Fitting an antibody to a charged DNA-binding surface

A surface rich in arginine, asparagine and exposed backbone poses a chemical problem: its polar groups are comfortable in water, and a binder that covers them must replace the hydrogen bonds they lose. Our site is of this kind, a patch of helices and loops on the Ner winged helix-turn-helix DNA-binding domain-containing protein from Eubacteriales. All structures and outcomes here are predictions, with no measured affinity behind them.

The target sequence: MGKSDSTGKGMKPEEIRAAMYLNRVKLKDIANDAGVSIGRIHQVIYKIGRNKGYRIRPYIAKAIGKTVEEVWPDETNKESGEACQRACL

The starting antibody Fv: VH: QVQLVQSGGGLVQPGGSLRVSCAASGFKFRNFSMDWVRQAPGKGFEWVGRSGGKMDGYTTEYAASVRGRFTISRHTSEDLLYLELNTVKTEDTAVYFCARLFVLDDDDPGSGYVVDIWGQGTMVTVSS VL: DIQMTQSPSSVSASVGDRVIITCRASQGIYSYLAWYQQKPGRAPRLLIYDADLLNSGVPSRFSGRGSGTEFTLTINSLQPEDFATYYCQQGRGSALTFGGGTKVEIK

Predicted starting complex, target first:
């Protein structure tokens, strides 16, 4: 029995774009649905800039028929008490 | 083509009222947060208020300087944004811009706002 | 409100010059700073957001940097179409605030 893809490595930007092509979804469609600029969607997909787009990710995942966890599994240390960066400043 | 086209404005006496309108096209207006921002003659910009879109939960917010006097509303089916200026003062004299904005969406709620599209501006003059 | 102090208020420059404009926030705004260009009688145009991300269609001679409270806009080789007034804008909170502007004039 194969394992679920939901426990996999997530999706790279090029894989997200391929899934958009297969679902016939363009950047502007996602931008319009989320109420953000096209450039902002592009930057979230390609990991450009310092903002991860946590509120935007659900719109991208929905557009390609995936969950947020399937596309972006937890890649951080889960905000442990020892790694308090913003809240401690 | 994304556009914001404004109308209305003009001369009004102190204590009076008028409405400025903003017609949106080329995007799904209902989903976008929209601001009013003003620029007094020879001065910089002052934020007036926001009609929140989907990312902002469709809430309306006002700057302290105009709260209780100005009203922001939408006619969503016609893609129109309104600013109603009531009980106006001479310090309300400015060019009023409607603006489309988006959020950068990090973990800091209500932050990272960017104005990406501006209307052409509408002059409002409050004079005795 | 977060106050934005922008300097200089004006600069005279020649085509080809490097122009640097500084913006200072009264409290930390992370990278939530945008830069706008405005020509007389016109609406502003977004140049840079998130401190250093170029907006679509903006020439690469424009660059931004900074975080926290100190930010700069650099125009690396000034072109005739760059004579305008430039504004910074903080977006950390919903109540946006803007710098006082920098007028870039031809020398």
């Amino acid at each position: 029995m194969g394992k679920s893809d939901s426990t996999g490595k997530g999706m790279k930007p090029e894989e997200i774009r391929a899934a958009m092509y297969l679902n016939r979804v363009k950047l502007k469609d996602i931008a319009n649905d989320a109420g953000v600029s096209i450039g902002r969607i592009h930057q979230v997909i390609y990991k450009i800039g310092r903002n991860k787009g946590y509120r935007i990710r659900p719109y991208i995942a929905k557009a390609i028929g995936k969950t947020v966890e399937e596309v972006w599994p937890d890649e951080t240390n889960k905000e442990s008490g020892e790694a308090c960066q913003r809240a401690c400043l | 083509q994304v556009q914001l086209v404004q109308s209305g404005g003009g001369l009004v006496q102190p204590g009076g009222s008028l409405r400025v309108s903003c017609a949106a096209s080329g995007f799904k207006f209902r989903n976008f947060s929209m601001d009013w921002v003003r620029q007094a003659p020879g001065k910089g910009f002052e934020w007036v208020g926001r009609s929140g879109g989907k990312m902002d939960g469709y809430t309306t917010e006002y700057a302290a300087s105009v709260r209780g006097r100005f009203t922001i509303s939408r006619h969503t089916s016609e893609d129109l944004l309104y600013l109603e200026l009531n009980t106006v003062k001479t310090e309300d004299t400015a060019v009023y811009f409607c603006a489309r904005l988006f959020v950068l969406d990090d973990d800091d709620p209500g932050s990272g706002y960017v104005v990406d599209i501006w209307g052409q501006g509408t002059m409002v003059t409050v004079s005795s | 409100d977060i106050q934005m102090t922008q300097s200089p208020s004006s600069v005279s420059a020649s085509v080809g010059d490097r122009v640097i404009i500084t913006c200072r926030a009264s409290q930390g705004i992370y990278s939530y700073l945008a830069w706008y260009q405005q020509k007389p009688g016109r609406a502003p145009r977004l140049l840079i957001y998130d401190a250093d991300l170029l907006n679509s269609g903006v020439p690469s001679r424009f660059s931004g940097r900074g975080s926290g409270t100190e930010f700069t806009l650099t125009i690396n080789s000034l072109q005739p179409e760059d004579f305008a007034t430039y504004y910074c804008q903080q977006g950390r909170g919903s109540a946006l605030t803007f710098g006082g502007g920098t007028k870039v004039e031809i020398k």

Binder residues are marked HC (heavy chain) or LC (light chain), and unmarked residues are the target's. Numbering is sequential along each chain.

At the start, HC CDR1 lies along Asn32 to Val36, HC CDR2 reaches Asp33, Arg55 and Tyr59, and HC CDR3 spans Ser37, Arg40 and the stretch from Asn51 to Ile56. The light chain meets Gln43, Arg50 and Asn51. Each variant is built from and compared with the best design so far, called the reference.

The first variant changes three residues in HC CDR3: Phe102 to Asp, Asp105 to Asn and Asp108 to Gln. The modelled interaction gets much stronger. Where the phenyl ring lay against Val36, Ser37 and Arg40, HC Asp102 hydrogen bonds to both the side chain and backbone of Ser37. A carboxylate suits a hydroxyl and backbone amide, whose hydrogen bonds a ring cannot satisfy. HC Asn105 gives up the salt bridge to Arg55 but keeps backbone bonds along Gly53 to Arg55, while HC position 108 has no steady contact in either form. The swaps share the credit, and all three enter the reference.

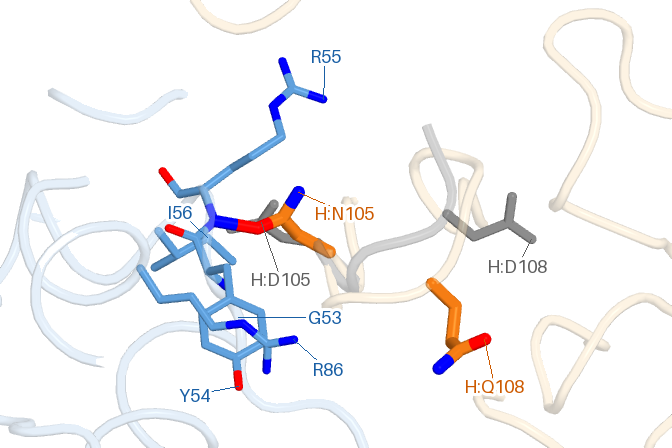
HC Asp105 to Asn and HC Asp108 to Gln near Gly53, Tyr54, Arg55 and Ile56, with old side chains gray, new ones orange and target residues blue. In every panel, a dashed line is a polar contact in that particular model; the text counts only contacts that most of the models share.

With HC Phe32 to Leu in CDR1 and LC Ser31 to Ile in CDR1, the design ranks far worse. The leucine still touches Gly35 and Val36, and the isoleucine still touches Arg50. Nearby, however, LC Asp50 loses its salt bridge and hydrogen bond to Arg50 and pairs with Arg40. The branched isoleucine may disturb the arginine's seat, or leucine may be a poor substitute for a flat ring.

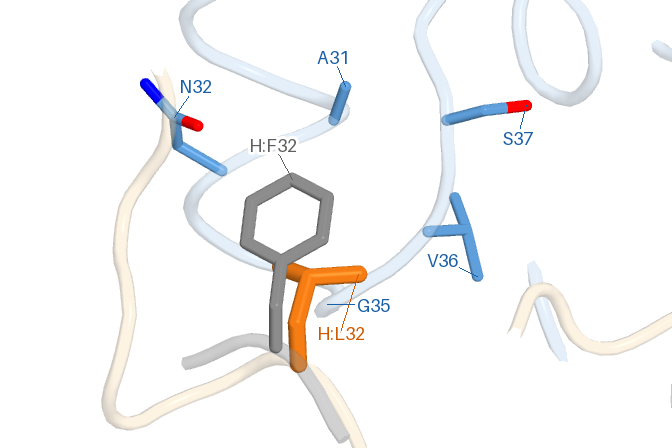
HC Phe32 to Leu beside Asn32, Gly35 and Val36.

Next come HC Arg100 to Lys, HC Leu101 to Ile and HC Ser111 to Glu, all in CDR3. The ranking holds level, so the reference stands. Faint contacts with Ser37 and Gly35 disappear, as does the serine's hydrogen bond to Arg55, while HC Asp106 gains a salt bridge to Arg40. These losses and gains may offset each other.

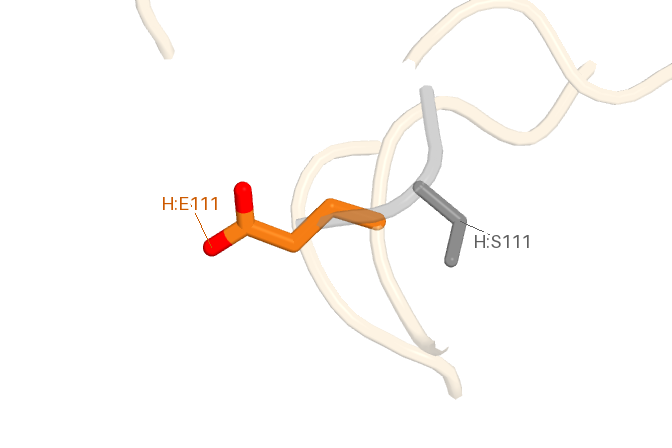
HC Ser111 to Glu, with the old binder laid onto the new pose and no target residue close enough to draw.

Pairing HC Leu101 to Pro with LC Tyr30 to Asp, in LC CDR1, makes the modelled interaction stronger. Neither new residue holds a steady contact, so direct contacts do not explain the gain. Proline may stiffen HC CDR3, and aspartate may suit the positive charge of the site from a distance. Elsewhere, HC Phe32 regains Asn32 and LC Tyr32 hydrogen bonds to Asn51. Both swaps are carried into the new reference.

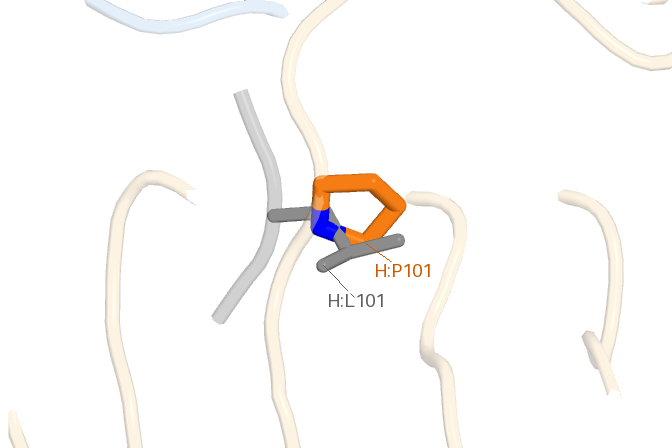
HC Leu101 to Pro, with no target residue close enough to draw.

A variant carrying HC Lys54 to Val in CDR2 and HC Val103 to Glu in CDR3 ranks worse. The lysine formed a salt bridge with Asp33, bonded to its backbone and lay against Tyr59; short, uncharged valine does none of this. HC Glu103 gains a salt bridge to Arg55, but the backbone bond from that position to Arg40 goes. The new ion pair apparently cannot repay the losses.

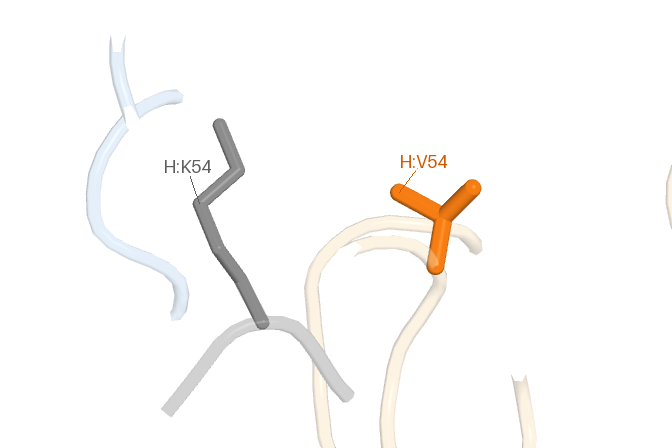
HC Lys54 to Val, with the old binder laid onto the new pose and no target residue close enough to draw.

HC Phe32 to Tyr together with LC Tyr32 to Gln leaves the modelled interaction about as strong as before. The heavy-chain ring keeps its place on Asn32, Gly35 and Val36 and, now bearing a hydroxyl, hydrogen bonds to Asn32 and the nearby backbone. The light chain loses a hydrogen bond to Asn51, so a gain may be masking a loss.

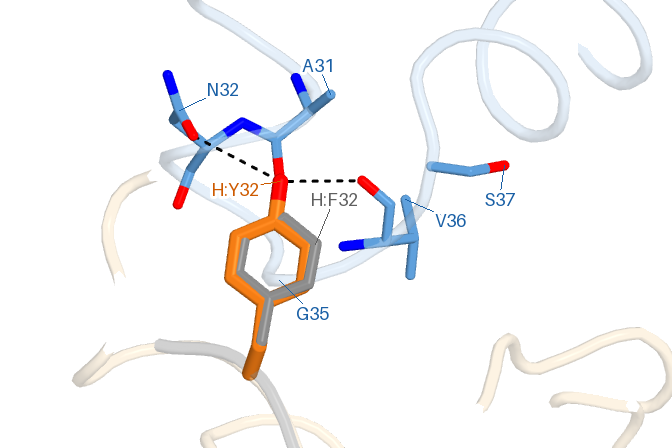
HC Phe32 to Tyr beside Ala31, Asn32, Gly35 and Val36, with the old binder laid onto the new pose.

When HC Asp106 goes to Glu in CDR3 and the framework residue LC Tyr49 goes to Phe, the ranking is essentially unchanged. The longer acid trades contacts with Gly53 and Tyr54 for a salt bridge to Arg40 and contacts with Arg55 and Ile56. LC Phe49 still rests on Gln43 but has no hydroxyl to bond with it. An added salt bridge again brings no net gain.

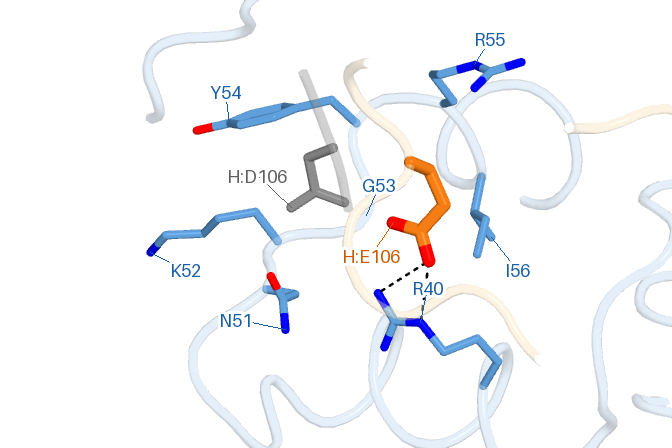
HC Asp106 to Glu among Arg40, Gly53, Tyr54, Arg55 and Ile56.

The combination of HC Met55 to Leu in CDR2 with HC Asp102 to Leu and HC Pro109 to Glu in CDR3 makes the modelled interaction much weaker. Flexible methionine reached Ala34, Arg55 and Tyr59, whereas branched leucine keeps only Arg55. HC Leu102 touches Ser37 without hydrogen bonding to it. HC position 109 only grazes Arg55 either way, although removing proline could loosen the loop.

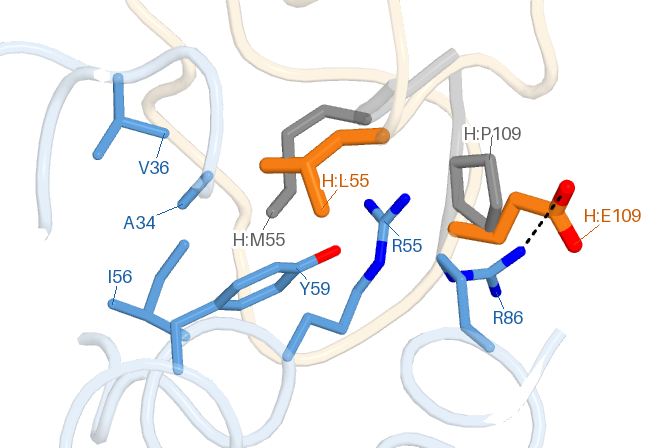
HC Met55 to Leu and HC Pro109 to Glu near Ala34, Arg55 and Tyr59, with the old binder laid onto the new pose.

Returning HC Pro101 to Leu and HC Asp102 to Phe, along with LC Ser31 to Asn, gives a design that ranks far worse. The ring settles on Val36 and Ser37, and the hydrogen bonds to Ser37 vanish. LC Asn31 has only a slight hold on Arg50. Since HC Asn105 and HC Gln108 are still present, they cannot sustain the earlier gain in this setting, which points toward HC Asp102 without isolating it.

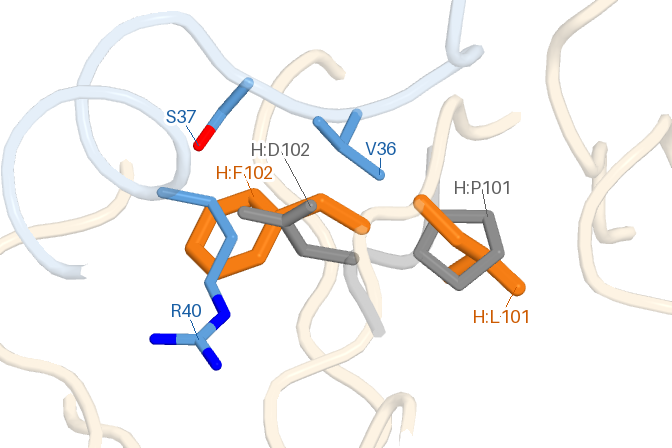
HC Asp102 to Phe and HC Pro101 to Leu near Val36, Ser37 and Arg40.

HC Lys28 to Arg in CDR1, with HC Asp116 to Asn in CDR3, makes little difference to the ranking. The arginine lies against Asn32 just as lysine did and keeps the same hydrogen bond, which comes from the binder's backbone and needs no particular side chain. HC position 116 loses only a marginal contact with Ser37.

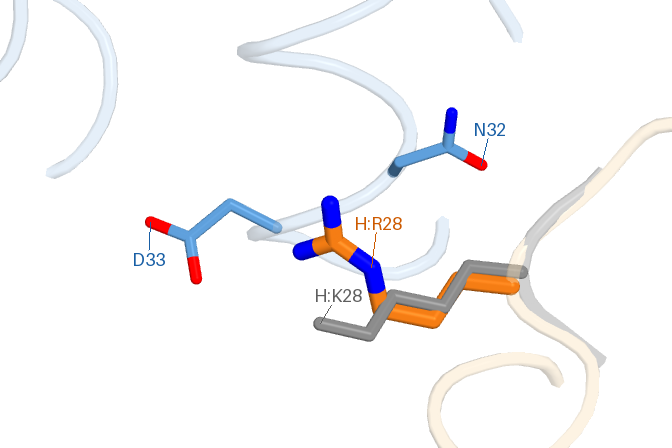
HC Lys28 to Arg beside Asn32 and Asp33, with the old binder laid onto the new pose.

The variant with HC Phe32 to Leu and HC Arg100 to Met ranks far worse. No reliable bound arrangement emerges, so there are no new contacts to read. The phenylalanine covered Asn32, Gly35 and Val36, while the arginine hardly reached Ser37. Leucine at HC position 32 has now accompanied two large drops, but the lost charge at the base of CDR3 may matter too.

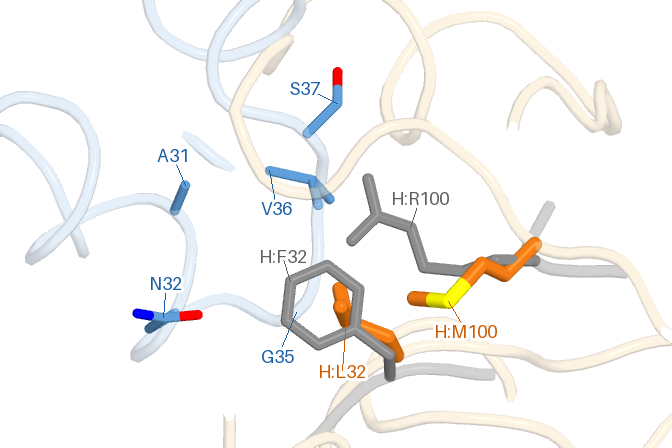
HC Phe32 to Leu and HC Arg100 to Met near Asn32, Gly35, Val36 and Ser37, with the variant laid onto the reference pose.

After HC Phe27 to Leu in CDR1 and LC Tyr49 to Met, the modelled interaction stays much the same. HC position 27 only brushes Asn32 in either form. The methionine loses the hydrogen bond to Gln43 and most of the contact, suggesting that this edge contributes little.

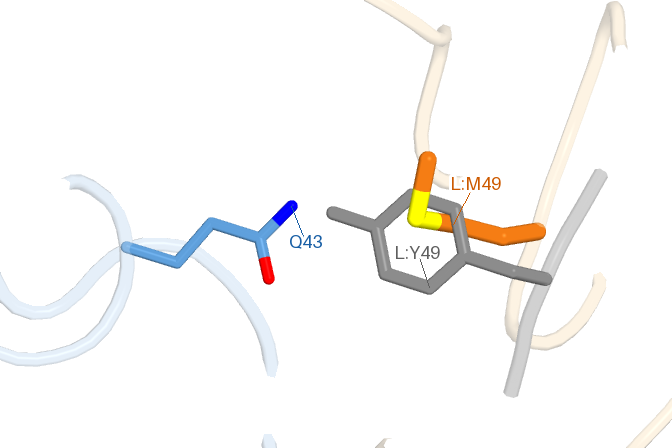
LC Tyr49 to Met beside Gln43.

Now take HC Asp102 to Arg with LC Leu53 to Thr in CDR2: the modelled interaction gets far weaker. Arginine scarcely reaches Ser37, and the neighbouring HC Val103 and HC Leu104 lose their backbone bonds to Arg40. A long cation is plausibly unwelcome so near that arginine. The light-chain swap removes only faint contacts with Ile48 and Gly49, making it the less likely cause.

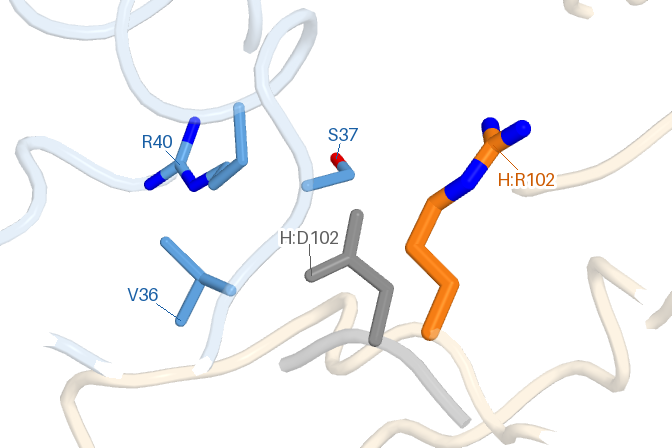
HC Asp102 to Arg near Val36, Ser37 and Arg40.

HC Val103 to Gly plus HC Gln108 to Met ranks alongside the reference. The backbone bonds from HC positions 103 and 104 to Arg40 go here too, but HC Asp102 forms a salt bridge with it, perhaps in compensation. The methionine loses only a slight touch on Arg55. This tolerance at HC position 103 hints that losing HC Lys54 drove the earlier drop, although glutamate could carry its own cost.

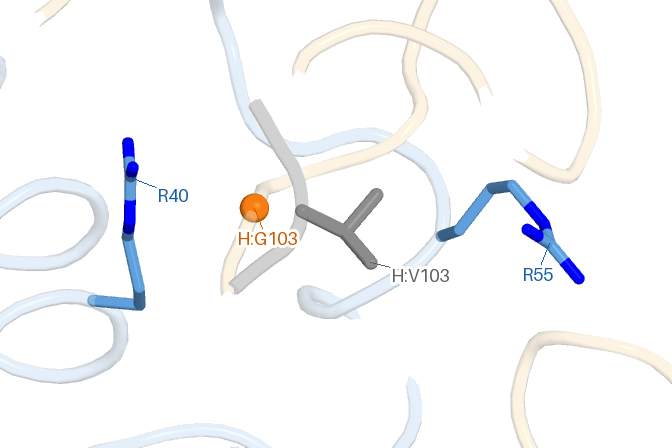
HC Val103 to Gly near Arg40 and Arg55.

Swapping HC Met55 to Pro and HC Asp116 to Ala drops the design far down the ranking. Proline leaves Ala34, Arg55 and Tyr59, making a backbone bond to Arg86 instead, and both HC Lys54 and HC Asn31 lose their bonds to Asp33. Its constrained backbone may reshape CDR2. The alanine removes little direct contact, though an effect on CDR3 shape is possible.

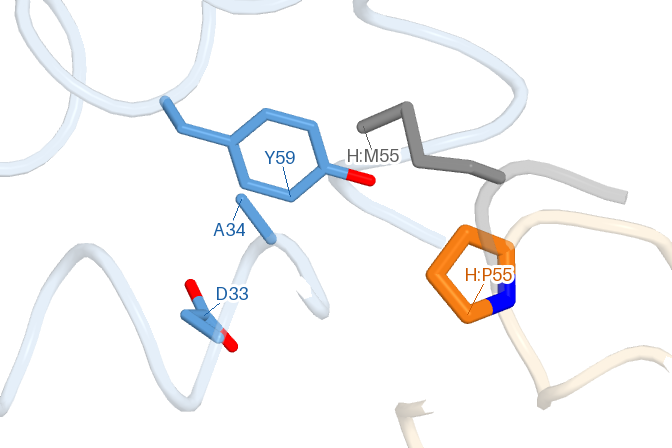
HC Met55 to Pro near Asp33, Ala34 and Tyr59, with the old binder laid onto the new pose.

With HC Phe32 to Ser, HC Asp102 to Trp and LC Ser31 to Glu, the modelled interaction weakens sharply. The small serine retains only a trace of contact with Gly35. Tryptophan lies on Gly39, Arg40 and Gln43, abandoning the hydrogen bonds to Ser37. LC Glu31 touches Arg50 without forming a salt bridge, a reminder that opposite charges also need suitable geometry.

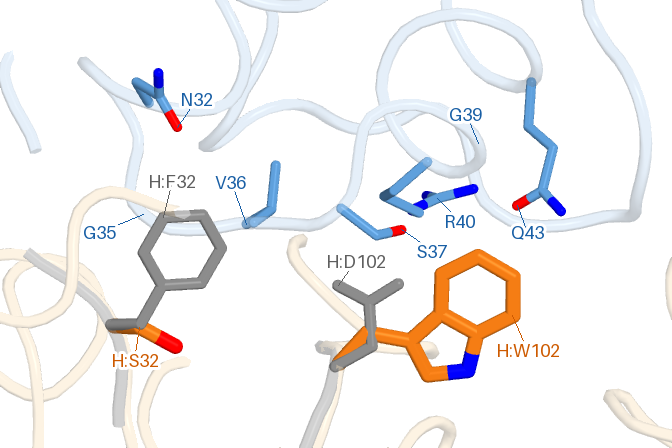
HC Asp102 to Trp and HC Phe32 to Ser near Gly35, Ser37, Gly39, Arg40 and Gln43.

HC Lys28 to Leu and LC Tyr49 to Gln leave the ranking about where it was. Leucine preserves the contact and backbone bond with Asn32, so a positive charge seems unnecessary there. The glutamine leaves Gln43 and hydrogen bonds to Arg40.

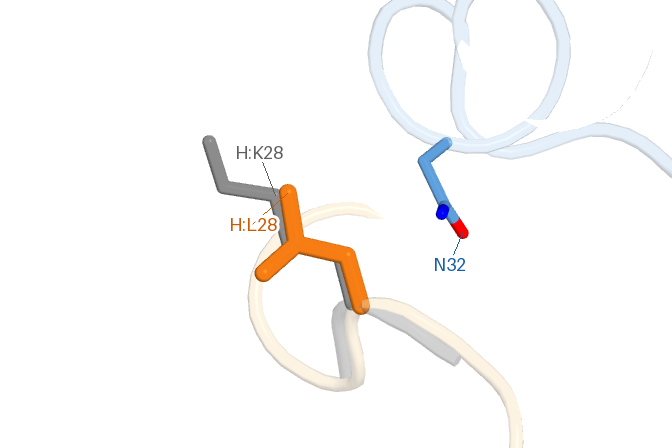
HC Lys28 to Leu beside Asn32.

A variant combining HC Lys28 to Ser, HC Arg100 to Gly and HC Pro109 to Leu ranks far worse. The complex cannot be placed with confidence, so contacts cannot explain the result. The old CDR3 residues only skimmed Ser37 and Arg55, and may matter more for the loop's shape. Both variants that remove the positive charge at HC position 100 lose a dependable pose, whereas lysine is tolerated.

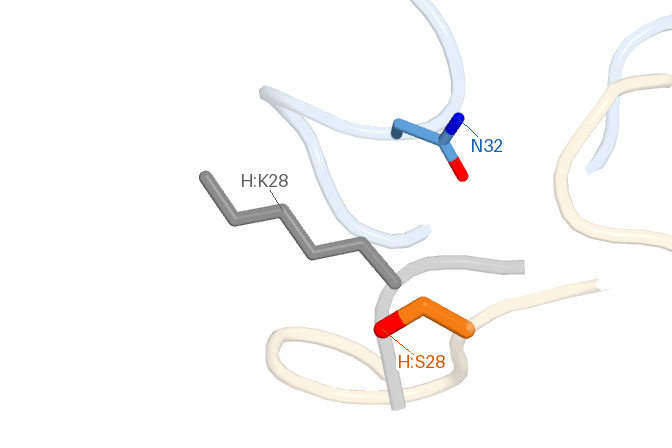
HC Lys28 to Ser beside Asn32, with the variant laid onto the reference pose.

The best design overall is the fourth variant, which ranks far better than the start and has a confidently predicted interface. It carries HC Leu101 to Pro, HC Phe102 to Asp, HC Asp105 to Asn, HC Asp108 to Gln and LC Tyr30 to Asp.

Its sequence: VH: QVQLVQSGGGLVQPGGSLRVSCAASGFKFRNFSMDWVRQAPGKGFEWVGRSGGKMDGYTTEYAASVRGRFTISRHTSEDLLYLELNTVKTEDTAVYFCARPDVLNDDQPGSGYVVDIWGQGTMVTVSS VL: DIQMTQSPSSVSASVGDRVIITCRASQGIDSYLAWYQQKPGRAPRLLIYDADLLNSGVPSRFSGRGSGTEFTLTINSLQPEDFATYYCQQGRGSALTFGGGTKVEIK

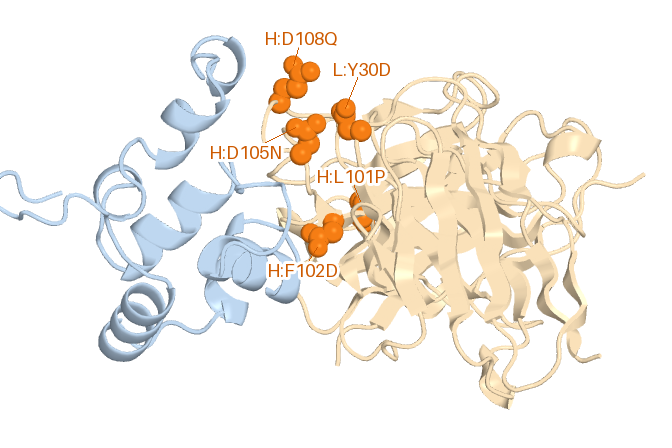
The final complex, with the target pale blue, the binder pale orange and the side chains that differ from the start as orange spheres.

What does this target want? Because the swaps always come in groups, the answer rests on recurring patterns. The predictions favor a short acid at HC position 102, hydrogen bonded to Ser37; Phe, Leu, Trp and Arg there all accompany large drops. They favor an aromatic ring at HC position 32 over Asn32 to Val36, lysine at HC position 54 against Asp33, and flexible methionine at HC position 55 against Ala34, Arg55 and Tyr59. Around Arg50, they favor keeping the small LC Ser31 beside the salt bridges from LC Asp50 and LC Asp52, though those acids are never varied.

The predictions also lean toward a positive residue at HC position 100 and prolines at HC positions 101 and 109, perhaps for loop shape, while HC position 28 accepts Arg or Leu and LC position 49 accepts Phe, Met or Gln. They disfavor covering Ser37 with a side chain that cannot hydrogen bond to it, removing the ring at HC position 32, and giving up the grip of HC CDR2 in exchange for a salt bridge elsewhere.